A histidine projects from a helix of the DUF2218 domain-containing protein from Alphaproteobacteria, with a tryptophan next to it in the chain and lysines, arginines and phenylalanines nearby. This patch of rings and positive charges is the site for an 89-residue helical minibinder. All structures and outcomes described here are computed predictions, and none comes from an experiment.

The target sequence: MTKTIATVPTEHGWKYVQQLCKHWSHKLEVDLGDQKGTVKFDNAIAVMTCDEAGLTVTIEAESEDLLERFKGVVSSHLDRFAFREAPLPFDWKPA

The starting binder: LNIDDDRAVRAFIRLVERAFSAGILSSSYEIDLEEFLRKRERFRRLRRRLAASGGEDEEEEEELEEVEEEELEAYTELDLAIEEAVHGV

This is the structural model for those sequences.
Amino acid sequence: MTKTIATVPTEHGWKYVQQLCKHWSHKLEVDLGDQKGTVKFDNAIAVMTCDEAGLTVTIEAESEDLLERFKGVVSSHLDRFAFREAPLPFDWKPA
Amino acid sequence: LNIDDDRAVRAFIRLVERAFSAGILSSSYEIDLEEFLRKRERFRRLRRRLAASGGEDEEEEEELEEVEEEELEAYTELDLAIEEAVHGV
């Protein structure tokens, strides 16, 4: 398992998390809590949290190749919902 | 999507309905289409009211902008759903 994390300074992170979790709840196991959304893929998990720093995304995947793919999947979907401020400045770091 | 262009929006609605009929889009998205249609009707009503007032009601103009964003959000959900159904996740 490999992990990455990014924090995006946005005031609208909670709205984006809710939209994305609702979208993926059609097909995936999703848990939506207070300022937090968890999405379980078959071979990865994404956790999105919101606070004063903005939107923080953590992805854990079974391999480095999968991690790179899910960074793209998560960021592209968040960018779609954040259509007024996209592209969001994801600065992915090892976690 | 230009939501001021009624023809573009009608074309999008037809696309969504055809996706349901073709079995491309899961029936679970019927609620999302209903939500989009409600936001669309609210947007159209406010646009008509603002036009009737000559565009001089600042509160109605702000409300129109909020409803426009909500309609675009509902559109985005359906647009992503169709894209994923055609191309995969």

That histidine is the target's His23. The binder's third helix lies across it with Glu77, Leu80 and Glu84, while its second helix meets the target's Lys22 and His26. Replacements always refer to the binder, and each trial is compared with the current lead, initially the starting design.

The first trial, L80T+A81N, ranks far worse. The binder's Leu80 packs against the target's His23, His77, Arg80 and Phe81. Threonine hydrogen-bonds to Arg80 but lets go of His77 and Phe81. The binder's Asn81 adds hydrogen bonds to the target's His23 and Lys27, while the second helix loses bonds to Lys22 and His26. The new polar contacts seem a poor exchange, though the two effects are entangled.

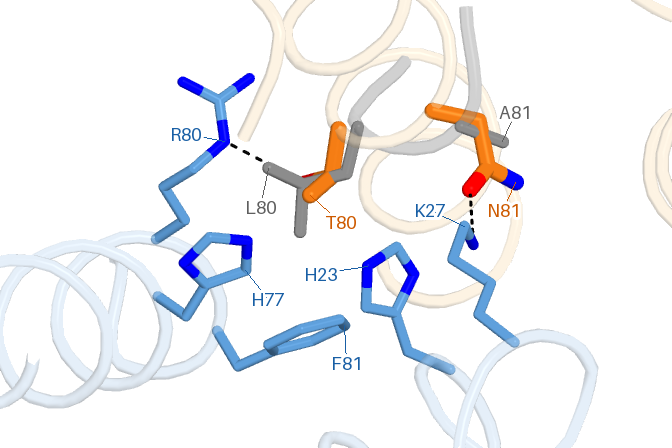
L80T+A81N near the target's His23, Lys27, His77, Arg80 and Phe81, with old side chains in gray, new ones in orange and target residues in blue. These views use one predicted model apiece and draw its polar contacts as dashes; the text counts only contacts that most of the models share.

With S28T+E84S, predicted binding is much weaker. In the current lead, Ser28 hydrogen-bonds to the target's His26, and Glu84 to the target's His23 and His77. The variant has no reliable placement on the target. Serine may be too short to stand in for glutamate, but the branched threonine could also contribute.

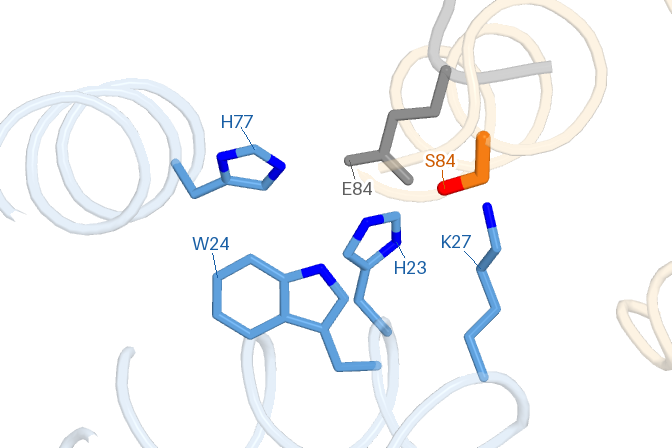
E84S beside the target's His23, Trp24, Lys27 and His77.

L80T alone also comes out far behind in the prediction. The model cannot settle on a bound arrangement, so this replacement is damaging even without A81N. Threonine is shorter and more polar than leucine, and probably cannot fill the space among the target's rings.

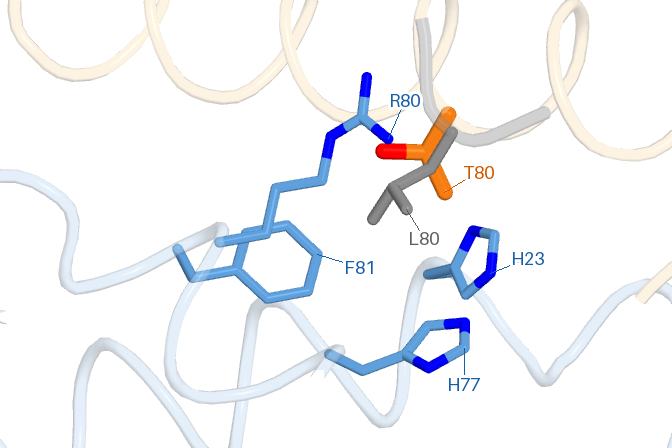
L80T among the target's His23, His77, Arg80 and Phe81.

Next comes D32Y+V89Y, which ranks worse. On the binder's second helix, Tyr32 keeps the aspartate's hydrogen bond to the target's His26 and adds packing there, but both position 32 and Glu35 lose their salt bridges to Lys22. At the binder's tail, where valine only grazes the target's Lys27, Tyr89 rests against Phe41 and Phe70. The added aromatic contact brings no net gain, and either tyrosine could be responsible.

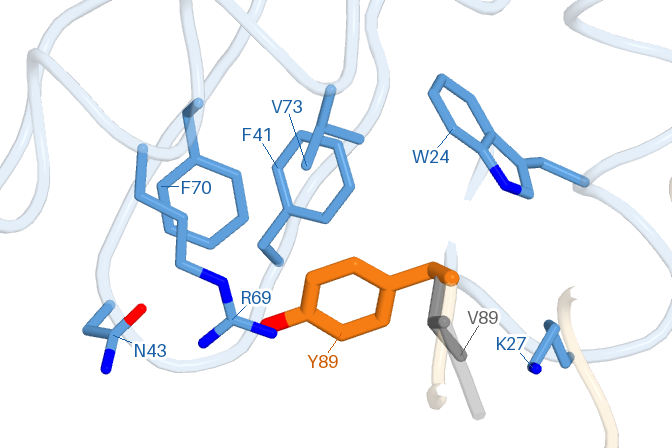
V89Y with the target's Trp24, Lys27, Phe41, Asn43, Arg69, Phe70 and Val73.

E77D leaves predicted binding far weaker. The binder's Glu77 both hydrogen-bonds to the target's His23 and lies against it, whereas the aspartate variant yields no trustworthy complex. The charge is the same and the side chain is one carbon shorter, which suggests that reach matters here.

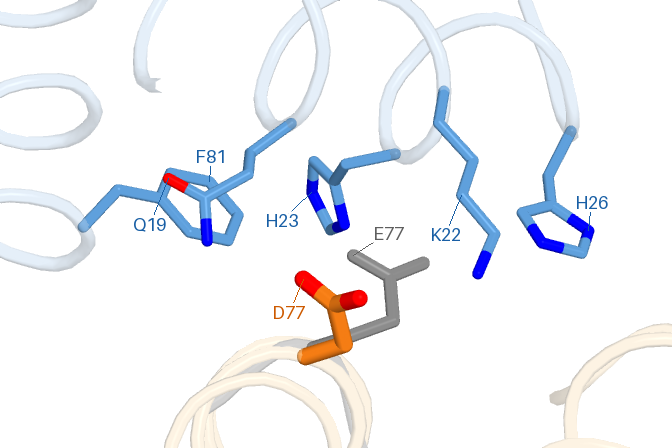
E77D overlaid on the earlier design's pose, near the target's Gln19, Lys22, His23, His26 and Phe81.

The L80Q trial ranks far worse, again without a dependable pose. Glutamine is close to leucine in size, but it would bring a polar amide to where leucine meets the target's His23, His77 and Phe81. Together with the threonine result, this points to a need for a nonpolar side chain.

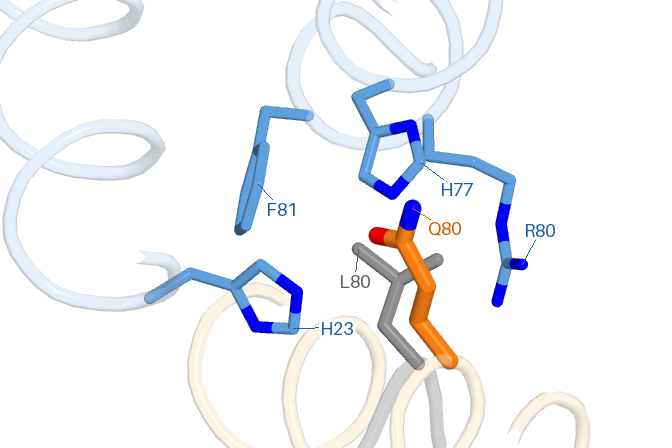
L80Q overlaid on the earlier design's pose, among the target's His23, His77, Arg80 and Phe81.

E77H comes out ahead in the prediction. Where glutamate engages the target's His23, the binder's new His77 packs against Gln19, Lys22, His23 and Phe81 and hydrogen-bonds to Gln19. A flat ring with polar nitrogens plausibly suits this mixed polar and aromatic surface. The broader fit appears to outweigh losing both the hydrogen bond to His23 and the salt bridge from the binder's Asp32 to Lys22. E77H is carried forward in the current lead.

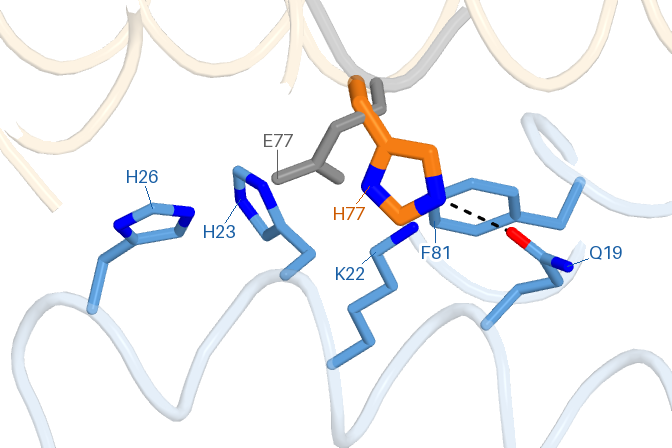
E77H beside the target's Gln19, Lys22, His23, His26 and Phe81.

For L72F+T76W, predicted binding is much weaker. The binder's Leu72 sits against the target's Phe83, and Thr76 against Arg80 and Phe81. With both enlarged, no convincing complex emerges. Aromatic neighbors might seem to invite more rings, but these positions are already in contact, and one or both replacements may simply crowd the helix away.

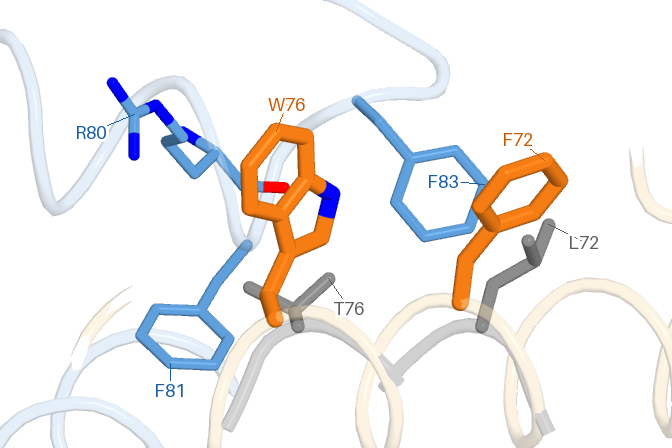
L72F+T76W facing the target's Arg80, Phe81 and Phe83.

Y29F ranks worse. Without its hydroxyl, this ring on the binder's second helix still leans on the target's His26 and now touches His23 too. Elsewhere, the binder's Glu73 leaves the target's Lys15 and Phe83 to hydrogen-bond with Gln19, while the binder's His77 loses its bond to that glutamine. Tyr29 has no hydrogen bond to the target to lose, so the local contacts do not explain the decline.

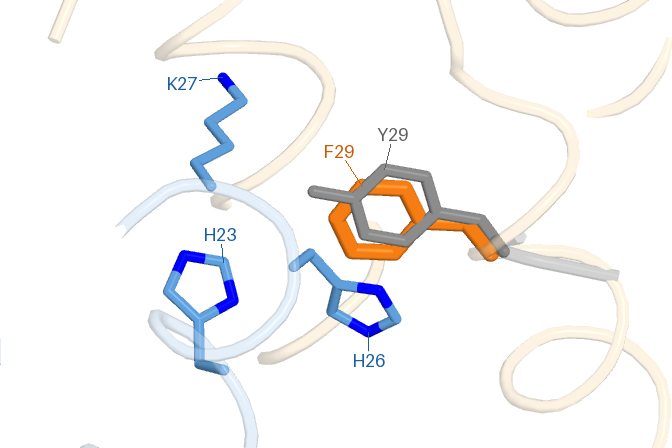
Y29F near the target's His23, His26 and Lys27.

E59A leaves the ranking about the same, and is not kept. Neither glutamate nor alanine makes lasting contact with the target from this part of the third helix. Yet the binder's Glu73 and His77 rearrange just as they do with Y29F, so that shuffle need not carry a penalty.

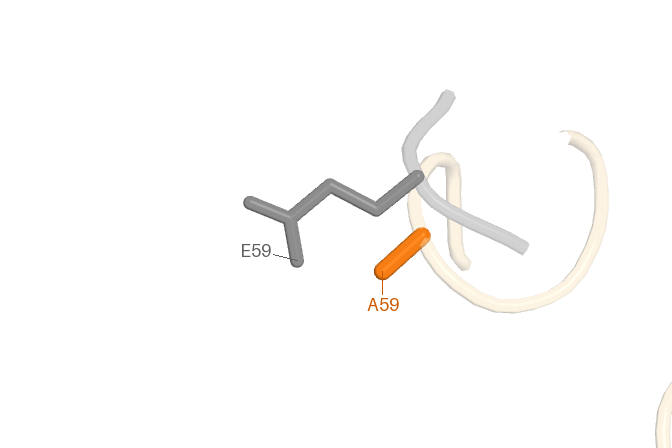
E59A, with no target residue close enough to be drawn.

S28G+E73D falls far behind in the prediction. Glycine removes the binder's Ser28 hydrogen bond to the target's His26, and may loosen the second helix. Asp73 bonds to the target's Gln19 in place of the glutamate's contacts with Lys15 and Phe83. Since a similar switch is harmless with E59A, suspicion leans toward the glycine, although neither replacement is tested alone.

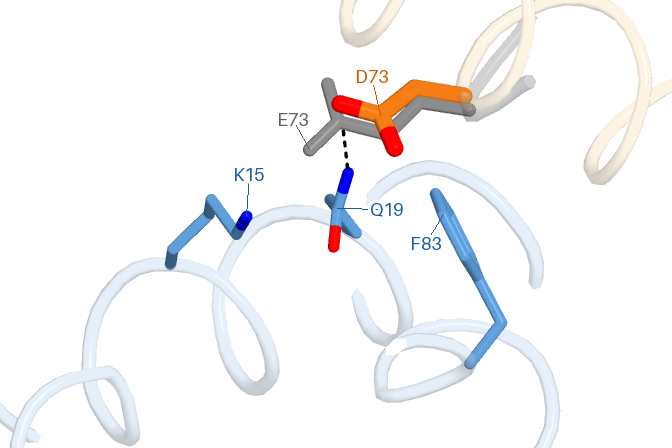
E73D near the target's Lys15, Gln19 and Phe83.

With D32Y+E69D, predicted binding is much stronger. The binder's Asp32, which in the current lead only hydrogen-bonds to the target's His26, becomes a tyrosine that keeps that bond and packs against both His26 and Lys22. Asp69 retains the glutamate's salt bridge to the target's Arg84 and its contact with Phe83, while giving up Lys15. The binder's Ser28 gains packing on His26, Val89 reaches Phe41 and Glu73 turns to Gln19, while Glu35 loses its salt bridge to Lys22.

The tyrosine ring may be covering surface that aspartate leaves bare. However, D32Y also appears in a pair that ranks worse, with another partner and before E77H, so the credit belongs to the combination. Both replacements join the current lead.

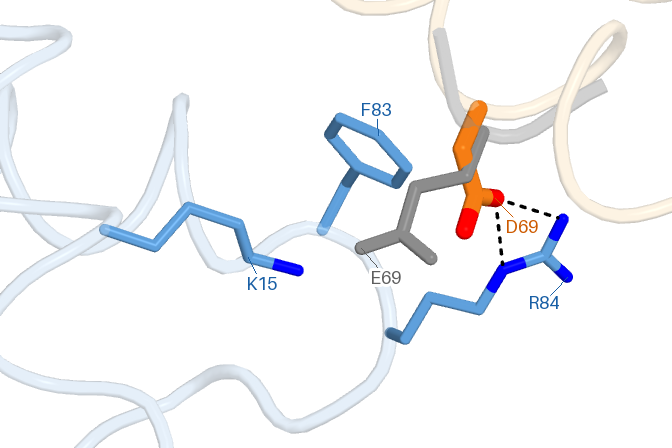
E69D beside the target's Lys15, Phe83 and Arg84.

Y29F+E73T ranks about level with the current lead. The binder's Phe29 again touches the target's His23 and His26. Thr73 gives up the glutamate's hydrogen bond to the target's Gln19 but packs against it and Phe81. The earlier cost of Y29F is not evident in this setting, and the pair is not adopted.

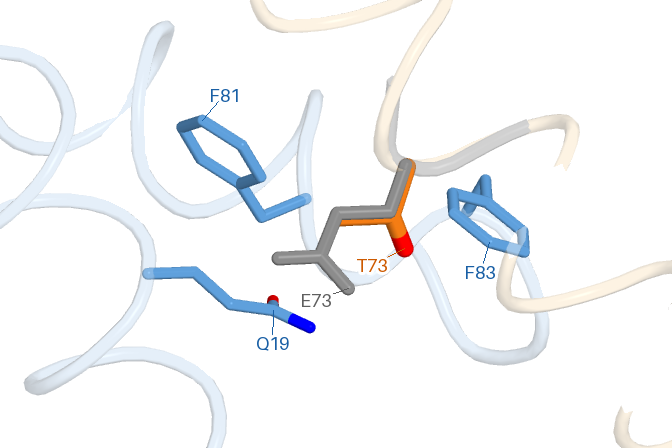
E73T, from the Y29F+E73T variant, near the target's Gln19, Phe81 and Phe83.

E73T by itself also leaves predicted binding essentially unchanged. Threonine stays against the target's Gln19 without the hydrogen bond. The binder's His77 loses contact with Lys22, and Glu84 loses a hydrogen bond to Trp24 that it makes in the current lead. Position 73 seems not to need a charge here, though with nothing gained the glutamate stays.

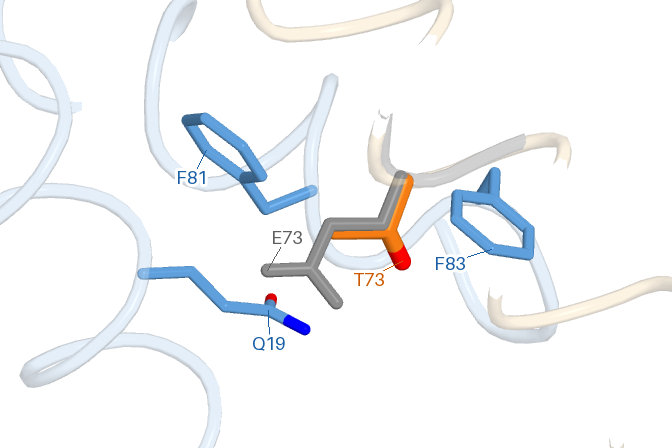
E73T alone, near the target's Gln19, Phe81 and Phe83.

E84F ranks far worse. In the current lead, the binder's Glu84 hydrogen-bonds to the target's His23, Trp24 and His77 and forms a salt bridge with Lys27. Phenylalanine packs against His23, Trp24 and Lys27 but can make none of those bonds. These target rings carry nitrogens able to donate hydrogen bonds, which probably explains why a carboxylate suits them better than another ring.

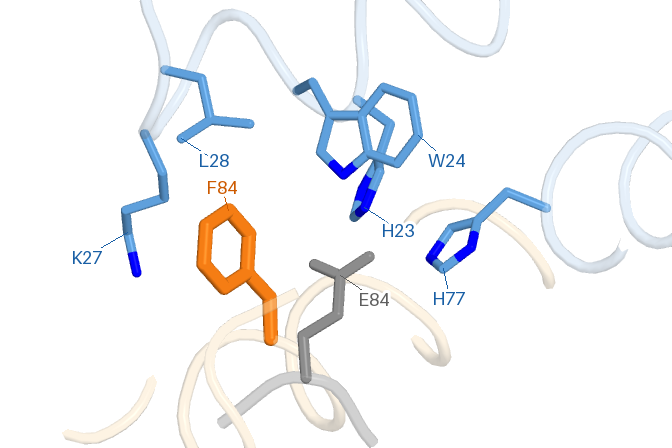
E84F among the target's His23, Trp24, Lys27, Leu28 and His77.

D69E+L80K comes out far behind in the prediction, with no credible bound arrangement. D69E restores the starting glutamate by the target's Phe83 and Arg84, while L80K would put a positive charge into leucine's ring-lined space, beside the target's Arg80. The other results at position 80 make lysine the likelier cause, but the reversal may cost something too.

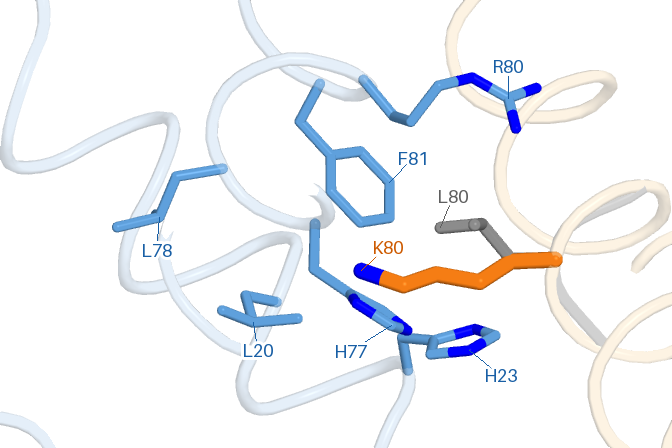
L80K overlaid on the earlier design's pose, with the target's Leu20, His23, His77, Leu78, Arg80 and Phe81.

The best design overall carries D32Y+E69D+E77H. It ranks far better than the start, and its interface is predicted with confidence.

Its sequence: LNIDDDRAVRAFIRLVERAFSAGILSSSYEIYLEEFLRKRERFRRLRRRLAASGGEDEEEEEELEEVEDEELEAYTHLDLAIEEAVHGV

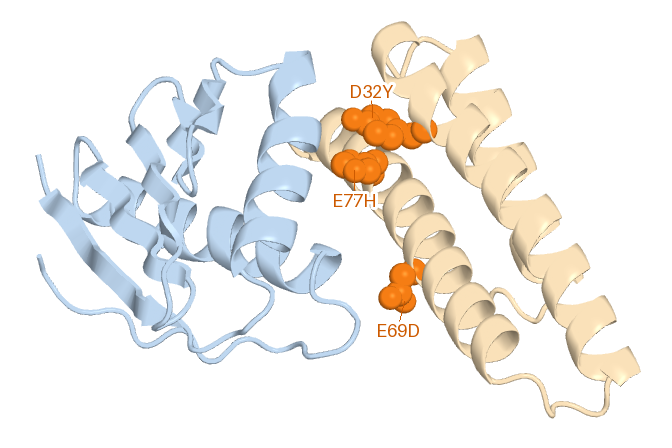
The final complex, with the target in pale blue, the binder in pale orange and the side chains that differ from the start as orange spheres.

The predictions favor a binder whose third helix offers distinct kinds of side chain around the target's His23. Position 80 wants nonpolar leucine against the target's His23, His77, Arg80 and Phe81. Position 84 wants glutamate, reaching the ring nitrogens and Lys27. Position 77 does best with histidine, spread over the target's Lys22, His23 and Phe81.

Around that core, the favored design keeps the modestly sized Leu72 and Thr76 against the target's phenylalanines. Its acids pair with the target's arginines: Asp79 and Glu83 with Arg80, and Glu68 and Asp69 with Arg84. On the second helix, Ser28, Tyr29 and Tyr32 gather around the target's His26, with Tyr32 supported only in combination with Asp69. Binder positions 59 and 73 tolerate alanine and threonine, respectively.

The predictions argue against polar side chains at binder position 80, a shortened acid at 77, a nonpolar ring at 84, and bulky rings at 72 and 76 together. Replacing Ser28 also calls for caution, though that evidence comes only from paired replacements.